# A minibinder against a bacterial SDR family oxidoreductase

The surface that the binder covers on this bacterial SDR family oxidoreductase consists of a β-strand, the loops at either end of it, and a neighboring helix. The binder, 72 residues long, pairs its second strand with the target's strand and lays its first helix against the target's helix. All structures and binding outcomes described here come from computation rather than measurement.

Target sequence: MTKVGALEFADYGIRVNSVHPGLIDTPMTQDENNAASLAEFAKAIPLKRAARPEEVTNLVLYLASDDSSYSTGSEFVIDGGSSPF

Starting binder: SNYAYEFEVVLTKNGKEIFVNYGANSEVALEGAIKMATRVIREMLKRGWTYRIESEDEELREEVIKRIEELL

Predicted structure:
């Protein structure tokens, strides 16, 4: 989807990118019972923790800005290293 | 993908489109994904972006739309 959209719209100066978050530490996951489960799942993540919500938001904001002006058709995984290479 | 629940938030503003892809394997995880998506959406709305929700599962799409609108 992302690459097809990027190719279709590039002539109009429209950039198209996608973000694939991993495990996120949200208020839903912070209650007492969920916090213990989150910590256990986080052990499998190379960075050994869930992402904070602002870490995902900051990537989206970067892609929204002109600082990312050469990026289109790209998929951005942000998962603390959980995906296979 | 093998997630039981999959949806995208499509964020748009003149000259840019960003897809944020969420997957969940339980209703608890789905609610977490919806809440995180809402935080991203709220921040982007403040900056003049608009959003839409996409999913191959139309019933899920409608539920996610409703839940996000309730949380915003």
């Amino acid at each position: 989807m992302t690459k097809v959209g990027a190719l279709e719209f590039a002539d109009y100066g429209i950039r198209v990118n996608s973000v694939h978050p991993g495990l996120i530490d949200t208020p839903m996951t912070q209650d007492e019972n969920n916090a213990a489960s989150l910590a256990e799942f986080a052990k499998a993540i190379p960075l050994k923790r869930a992402a904070r919500p602002e870490e995902v938001t900051n990537l989206v904001l970067y892609l929204a800005s002109d600082d990312s002006s050469y990026s289109t058709g790209s998929e951005f995984v942000i998962d603390g290293g959980s995906s296979p290479f | 993908s093998n997630y039981a629940y999959e949806f995208e938030v499509v964020l748009t503003k003149n000259g840019k489109e960003i897809f944020v892809n969420y997957g969940a394997n339980s209703e608890v995880a789905l609610e977490g994904a919806i809440k995180m998506a809402t935080r991203v959406i709220r921040e982007m709305l403040k900056r003049g972006w608009t959003y839409r929700i996409e999913s191959e599962d139309e019933e899920l799409r409608e539920e996610v739309i409703k839940r996000i609108e309730e949380l915003l």

Each design swaps one or two binder residues in the best design so far, which at first is the starting binder.

## 1. Phe19Met

Phe19, in the binder's second strand, rests on target Val16 and Ser18 and shares backbone hydrogen bonds with target Asn17 and Val19. With Phe19Met, the binder likely ranks alongside the starting design. Methionine keeps those bonds and trades target Val16 for Thr2, apparently an even exchange. Phenylalanine stays.

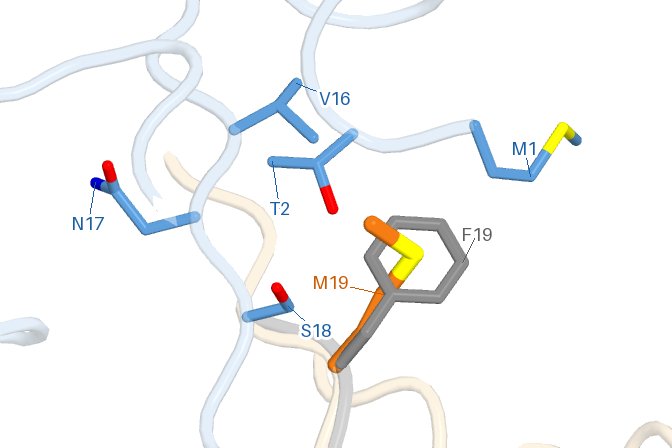
Phe19Met, with the old side chain in gray, the new one in orange, and target Met1, Thr2, Val16, Asn17 and Ser18 in blue. In every panel, a dashed line is a polar contact in that particular model; the discussion ignores those that don't recur across predictions.

## 2. Gly15Ala and Glu17Gly

Gly15, in a binder loop, makes a backbone hydrogen bond with target Arg15. The binder's Glu17 pairs with the backbone of target Arg15 and Asn17 and leans on target Val16. Together, the swaps are a probable improvement in predicted binding.

The backbone bonds survive. Ala15 reaches target Ile14, Gly17 gives up target Val16, and the binder's Phe19 gains target Met1. The added nonpolar contact may explain the result, though neither swap can be credited alone. Both are carried forward.

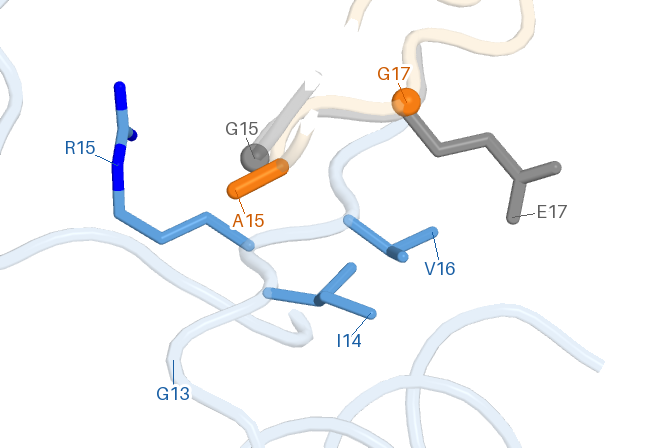
Gly15Ala and Glu17Gly beside target Gly13, Ile14, Arg15 and Val16.

## 3. Asn21Ile

Farther along the binder strand, Asn21 bonds backbone to backbone with target Val19 and lies against target His20. Asn21Ile is predicted to be neutral for binding. Isoleucine makes the same contacts, so the side-chain amide seems dispensable. The swap is not kept.

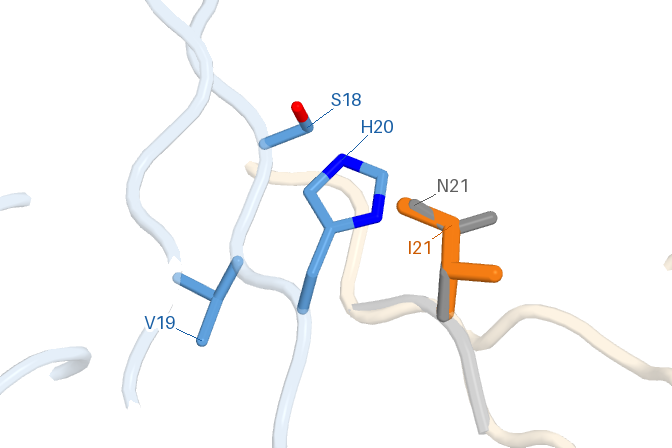
Asn21Ile with target Ser18, Val19 and His20.

## 4. Ala15Ile

The binder's Ala15 touches target Ile14 and bonds to the backbone of target Arg15. Computed affinity after Ala15Ile turns out lower than for the best design so far. Isoleucine keeps both interactions and adds target Gly13, so the contacts do not explain the loss. A β-branched residue may strain this loop. Alanine stays.

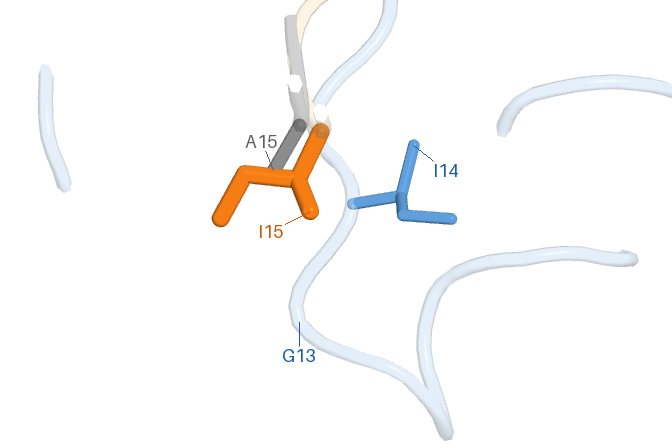
Ala15Ile next to target Gly13 and Ile14.

## 5. Val20Trp

Val20, in the binder strand, sits against target Val19 and Pro21. Modeling suggests that Val20Trp greatly loosens binding. No reliable complex emerges, plausibly because the indole ring cannot fit in the space valine occupies. The swap is discarded.

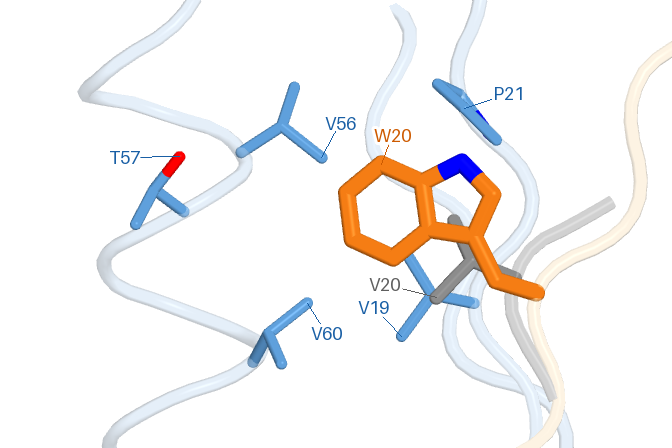
Val20Trp among target Val19, Pro21, Val56, Thr57 and Val60.

## 6. Trp49Phe

Trp49, in a binder loop, covers Ala64 of the target helix. With Trp49Phe, predicted binding stays put. Phenylalanine still meets that alanine, and the binder's Met44 picks up target Leu61. The smaller ring appears sufficient, but tryptophan is retained.

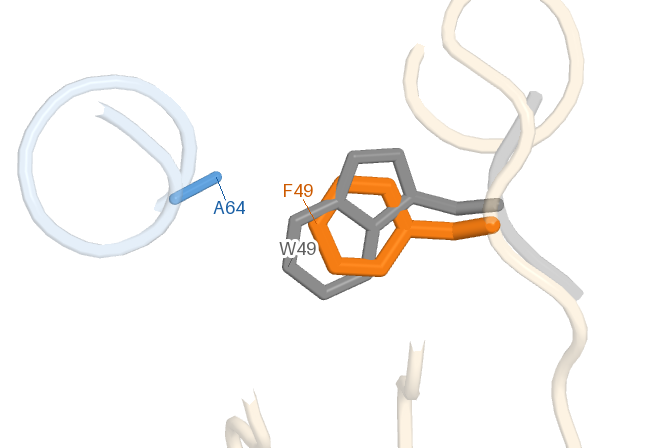
Trp49Phe beside target Ala64.

## 7. Met44Lys

Met44, on the binder's first helix, contacts target Val60. With Met44Lys, the binder likely ranks far below the best design so far. It cannot be placed on the target with confidence, perhaps because a charge is costly to bury against a nonpolar surface. Methionine stays.

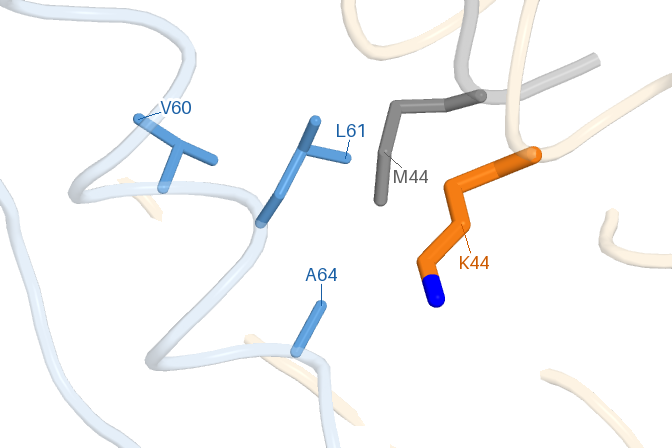
Met44Lys with target Val60, Leu61 and Ala64.

## 8. Met36Phe

Earlier in the binder helix, Met36 spans target Ile24, Pro53, Val56 and Thr57. For predicted binding, Met36Phe is a probable wash. The ring touches only target Pro53 and Val56, which may be enough nonpolar contact here. The swap is set aside.

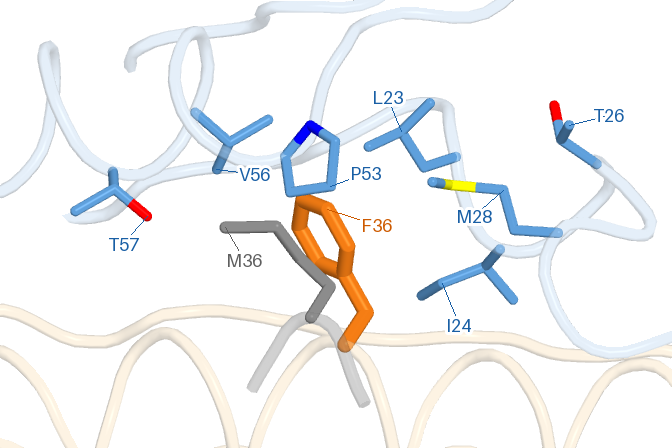
Met36Phe among target residues including Ile24, Pro53, Val56 and Thr57.

## 9. Met44Tyr

This swap puts a phenol ring where the binder's Met44 meets target Val60. Met44Tyr is expected to be severely detrimental to binding. The model finds no dependable bound arrangement; a rigid ring tipped with a hydroxyl may suit this patch in neither shape nor polarity. The swap is dropped.

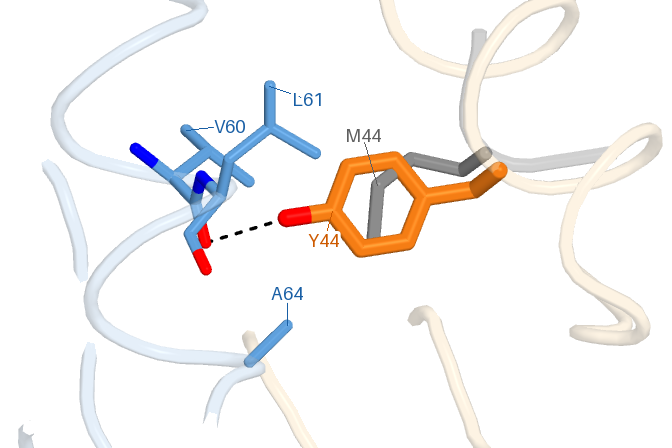
Met44Tyr near target Val60, Leu61 and Ala64.

## 10. Met44Ser

Here a short polar side chain replaces the binder methionine resting on target Val60. Predicted affinity following Met44Ser turns out much lower. The bound geometry is uncertain, but serine probably leaves the nonpolar surface uncovered, so excess bulk is unlikely to be the only hazard here. Methionine remains.

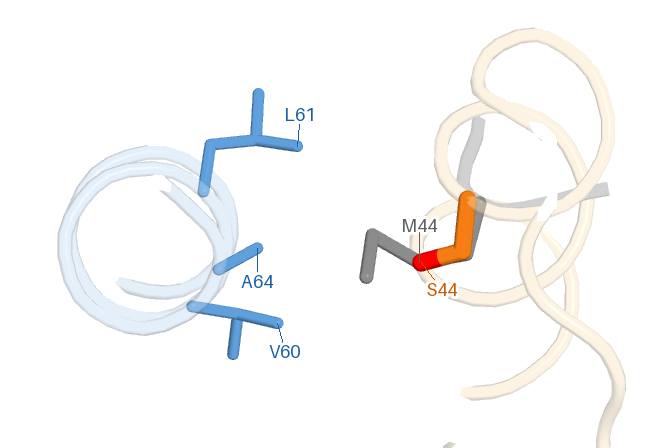
Met44Ser alongside target Val60, Leu61 and Ala64.

## 11. Lys16Arg

Lys16, in the binder strand, touches target Ala64, hydrogen-bonds to its backbone and forms a salt bridge with target Asp66. It also lies near the like charge of target Arg15. The modeled complex suggests that Lys16Arg leaves binding essentially unchanged. Arginine reproduces all these interactions, as might be expected of another long, positive side chain. Lysine is kept.

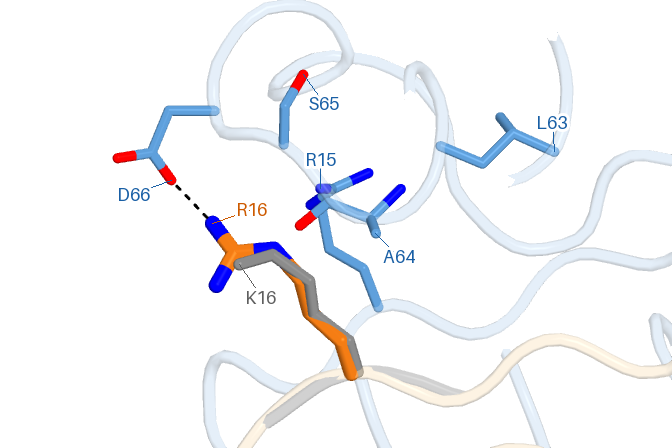
Lys16Arg with target Arg15 and Leu63 through Asp66.

## 12. Lys16Ser

This swap shortens and neutralizes the binder's Lys16, which reaches target Ala64 and Asp66 while lying close to target Arg15. With Lys16Ser, predicted binding goes up.

Serine loses the lysine's contacts, including the salt bridge, and hydrogen-bonds to the backbone of target Arg15. Elsewhere in the binder, Met44 gains target Ala64, Ala15 loses its backbone bond to target Arg15, and Glu43 leaves target Leu61. Relief of the repulsion that lysine and arginine share, together with the new bond, plausibly outweighs the losses. Ser16 is carried forward.

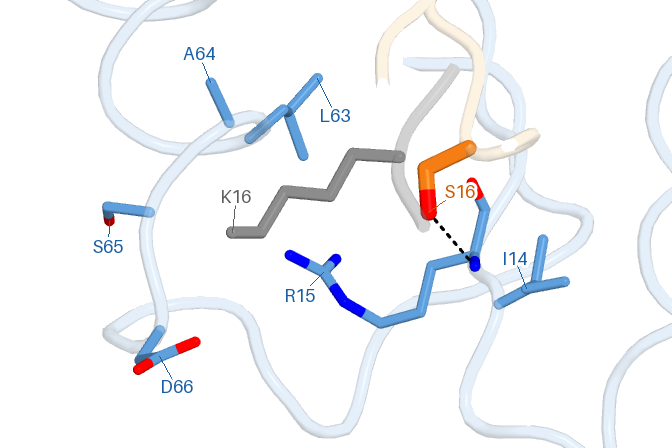
Lys16Ser with target Ile14, Arg15 and Leu63 through Asp66.

## 13. Tyr3Trp

Tyr3, in a loop near the binder's N-terminus, has no lasting contact with the target. With Tyr3Trp, the binder likely ranks level with the best design so far. Tryptophan finds no regular partner either, presumably because the position lies outside the interface. Tyrosine stays.

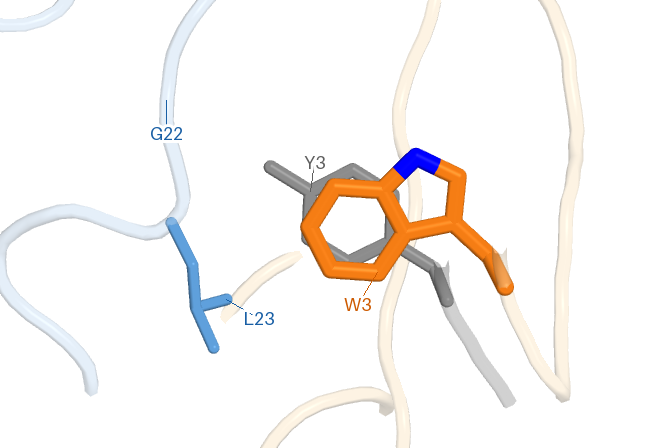
Tyr3Trp shown with target Gly22 and Leu23.

## 14. Ala29Asp

Ala29, in the binder helix, only grazes target Thr26. Ala29Asp is a probable wash in computed binding. Aspartate makes no persistent contact, and its charge may simply remain in water. The swap is not adopted.

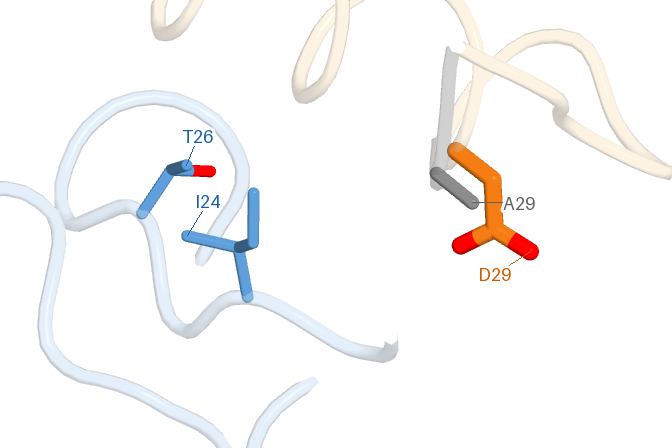
Ala29Asp with target Ile24 and Thr26.

## 15. Met36Val

The binder's Met36 now lies on target Ile24, Pro53 and Val56. Met36Val is expected to be neutral for binding. Valine reaches the same residues, which, together with the phenylalanine result, suggests that nonpolar side chains of quite different shapes serve here. Methionine is retained.

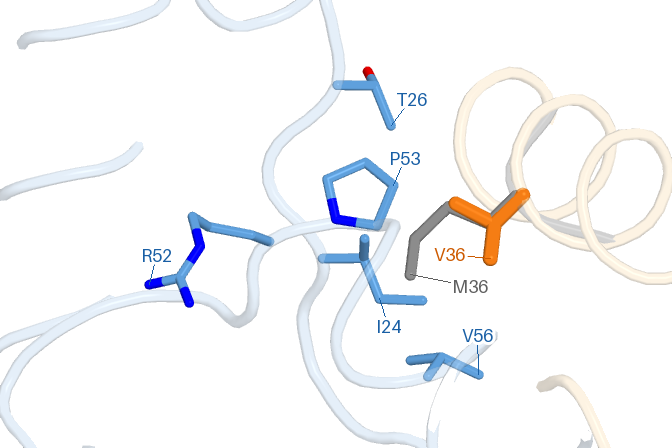
Met36Val among target Ile24, Thr26, Arg52, Pro53 and Val56.

## 16. Ile18Ser and Asn21Gln

Ile18 projects from the binder strand onto target Val60, Leu63 and Ala64, while the binder's Asn21 pairs with target Val19 and touches target His20. Computed affinity after both swaps turns out far lower, and no trustworthy complex results. Losing the isoleucine's nonpolar packing is the likelier cause, since position 21 tolerates another substitution, but neither swap is tested alone. Both are discarded.

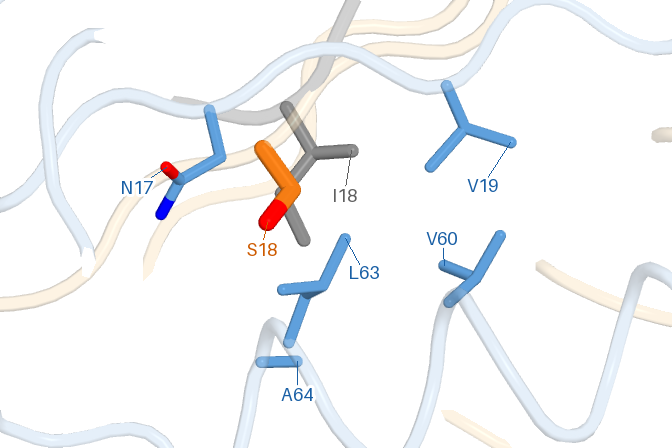
Ile18Ser with target Asn17, Val19, Val60, Leu63 and Ala64.

## 17. Val40Ile

Val40, in the binder helix, sits against target Thr57 and Val60. The modeled complex suggests that Val40Ile tightens binding relative to the best design so far. Isoleucine has the same partners, and the binder's Glu43 loses target Thr57, so no new contact accounts for the gain. The extra carbon may fill the space between the helices more snugly. Ile40 is carried forward.

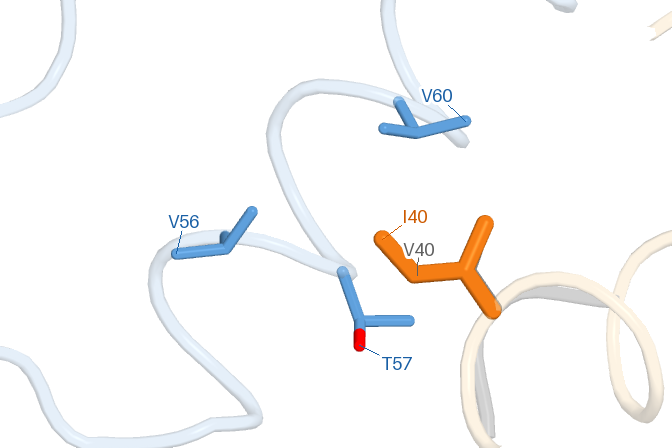
Val40Ile beside target Val56, Thr57 and Val60.

## 18. Val20Thr and Met44Phe

The binder's Val20 touches target Val19 and Pro21, and its Met44 touches target Val60 and Ala64. With both swaps, predicted binding goes down.

Thr20 contacts target Val60 in place of valine's partners, and Phe44 adds target Leu61. The binder's Asn21 gains a hydrogen bond to the backbone of target Val19, while its Tyr22 loses target Pro21. Poorer packing around that proline could be responsible, as could the stiffer side chain at binder position 44; the effects cannot be separated. Neither swap is kept.

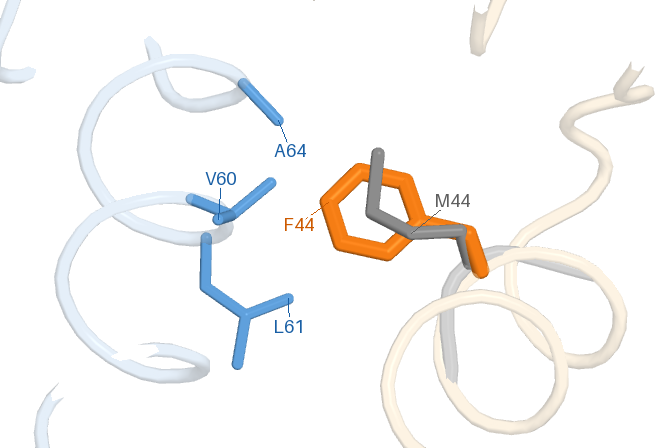
Met44Phe with target Val60, Leu61 and Ala64.

## The final design

The best design overall carries Gly15Ala, Lys16Ser, Glu17Gly and Val40Ile. It is predicted to bind far better than the starting binder, and its interface is modeled with confidence.

Final binder: SNYAYEFEVVLTKNASGIFVNYGANSEVALEGAIKMATRIIREMLKRGWTYRIESEDEELREEVIKRIEELL

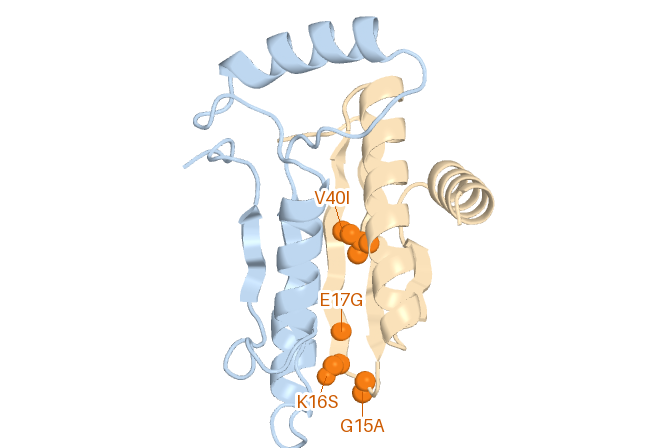
The whole final complex, with the target in pale blue, the binder in pale orange and the side chains that differ from the start as orange spheres.

## What this target wants from a binder

The predictions favor a strand whose backbone, at binder positions 17, 19 and 21, pairs with target Arg15, Asn17 and Val19. Small residues suit the start of it: alanine at 15 together with glycine at 17, and serine at 16 in preference to a positive charge beside target Arg15.

The favored nonpolar core places binder Ile18, Ile40 and Met44 around target Val60, with the compact binder Val20 against target Val19 and Pro21. There is more latitude at binder positions 19, 36 and 49, where the nonpolar alternatives tried do about equally well, and at 21, which accepts asparagine or isoleucine.

The predictions disfavor isoleucine at binder position 15, tryptophan at 20, and lysine, tyrosine or serine at 44. Polar residues at 18 and 20 also look risky, although that evidence comes only from paired swaps.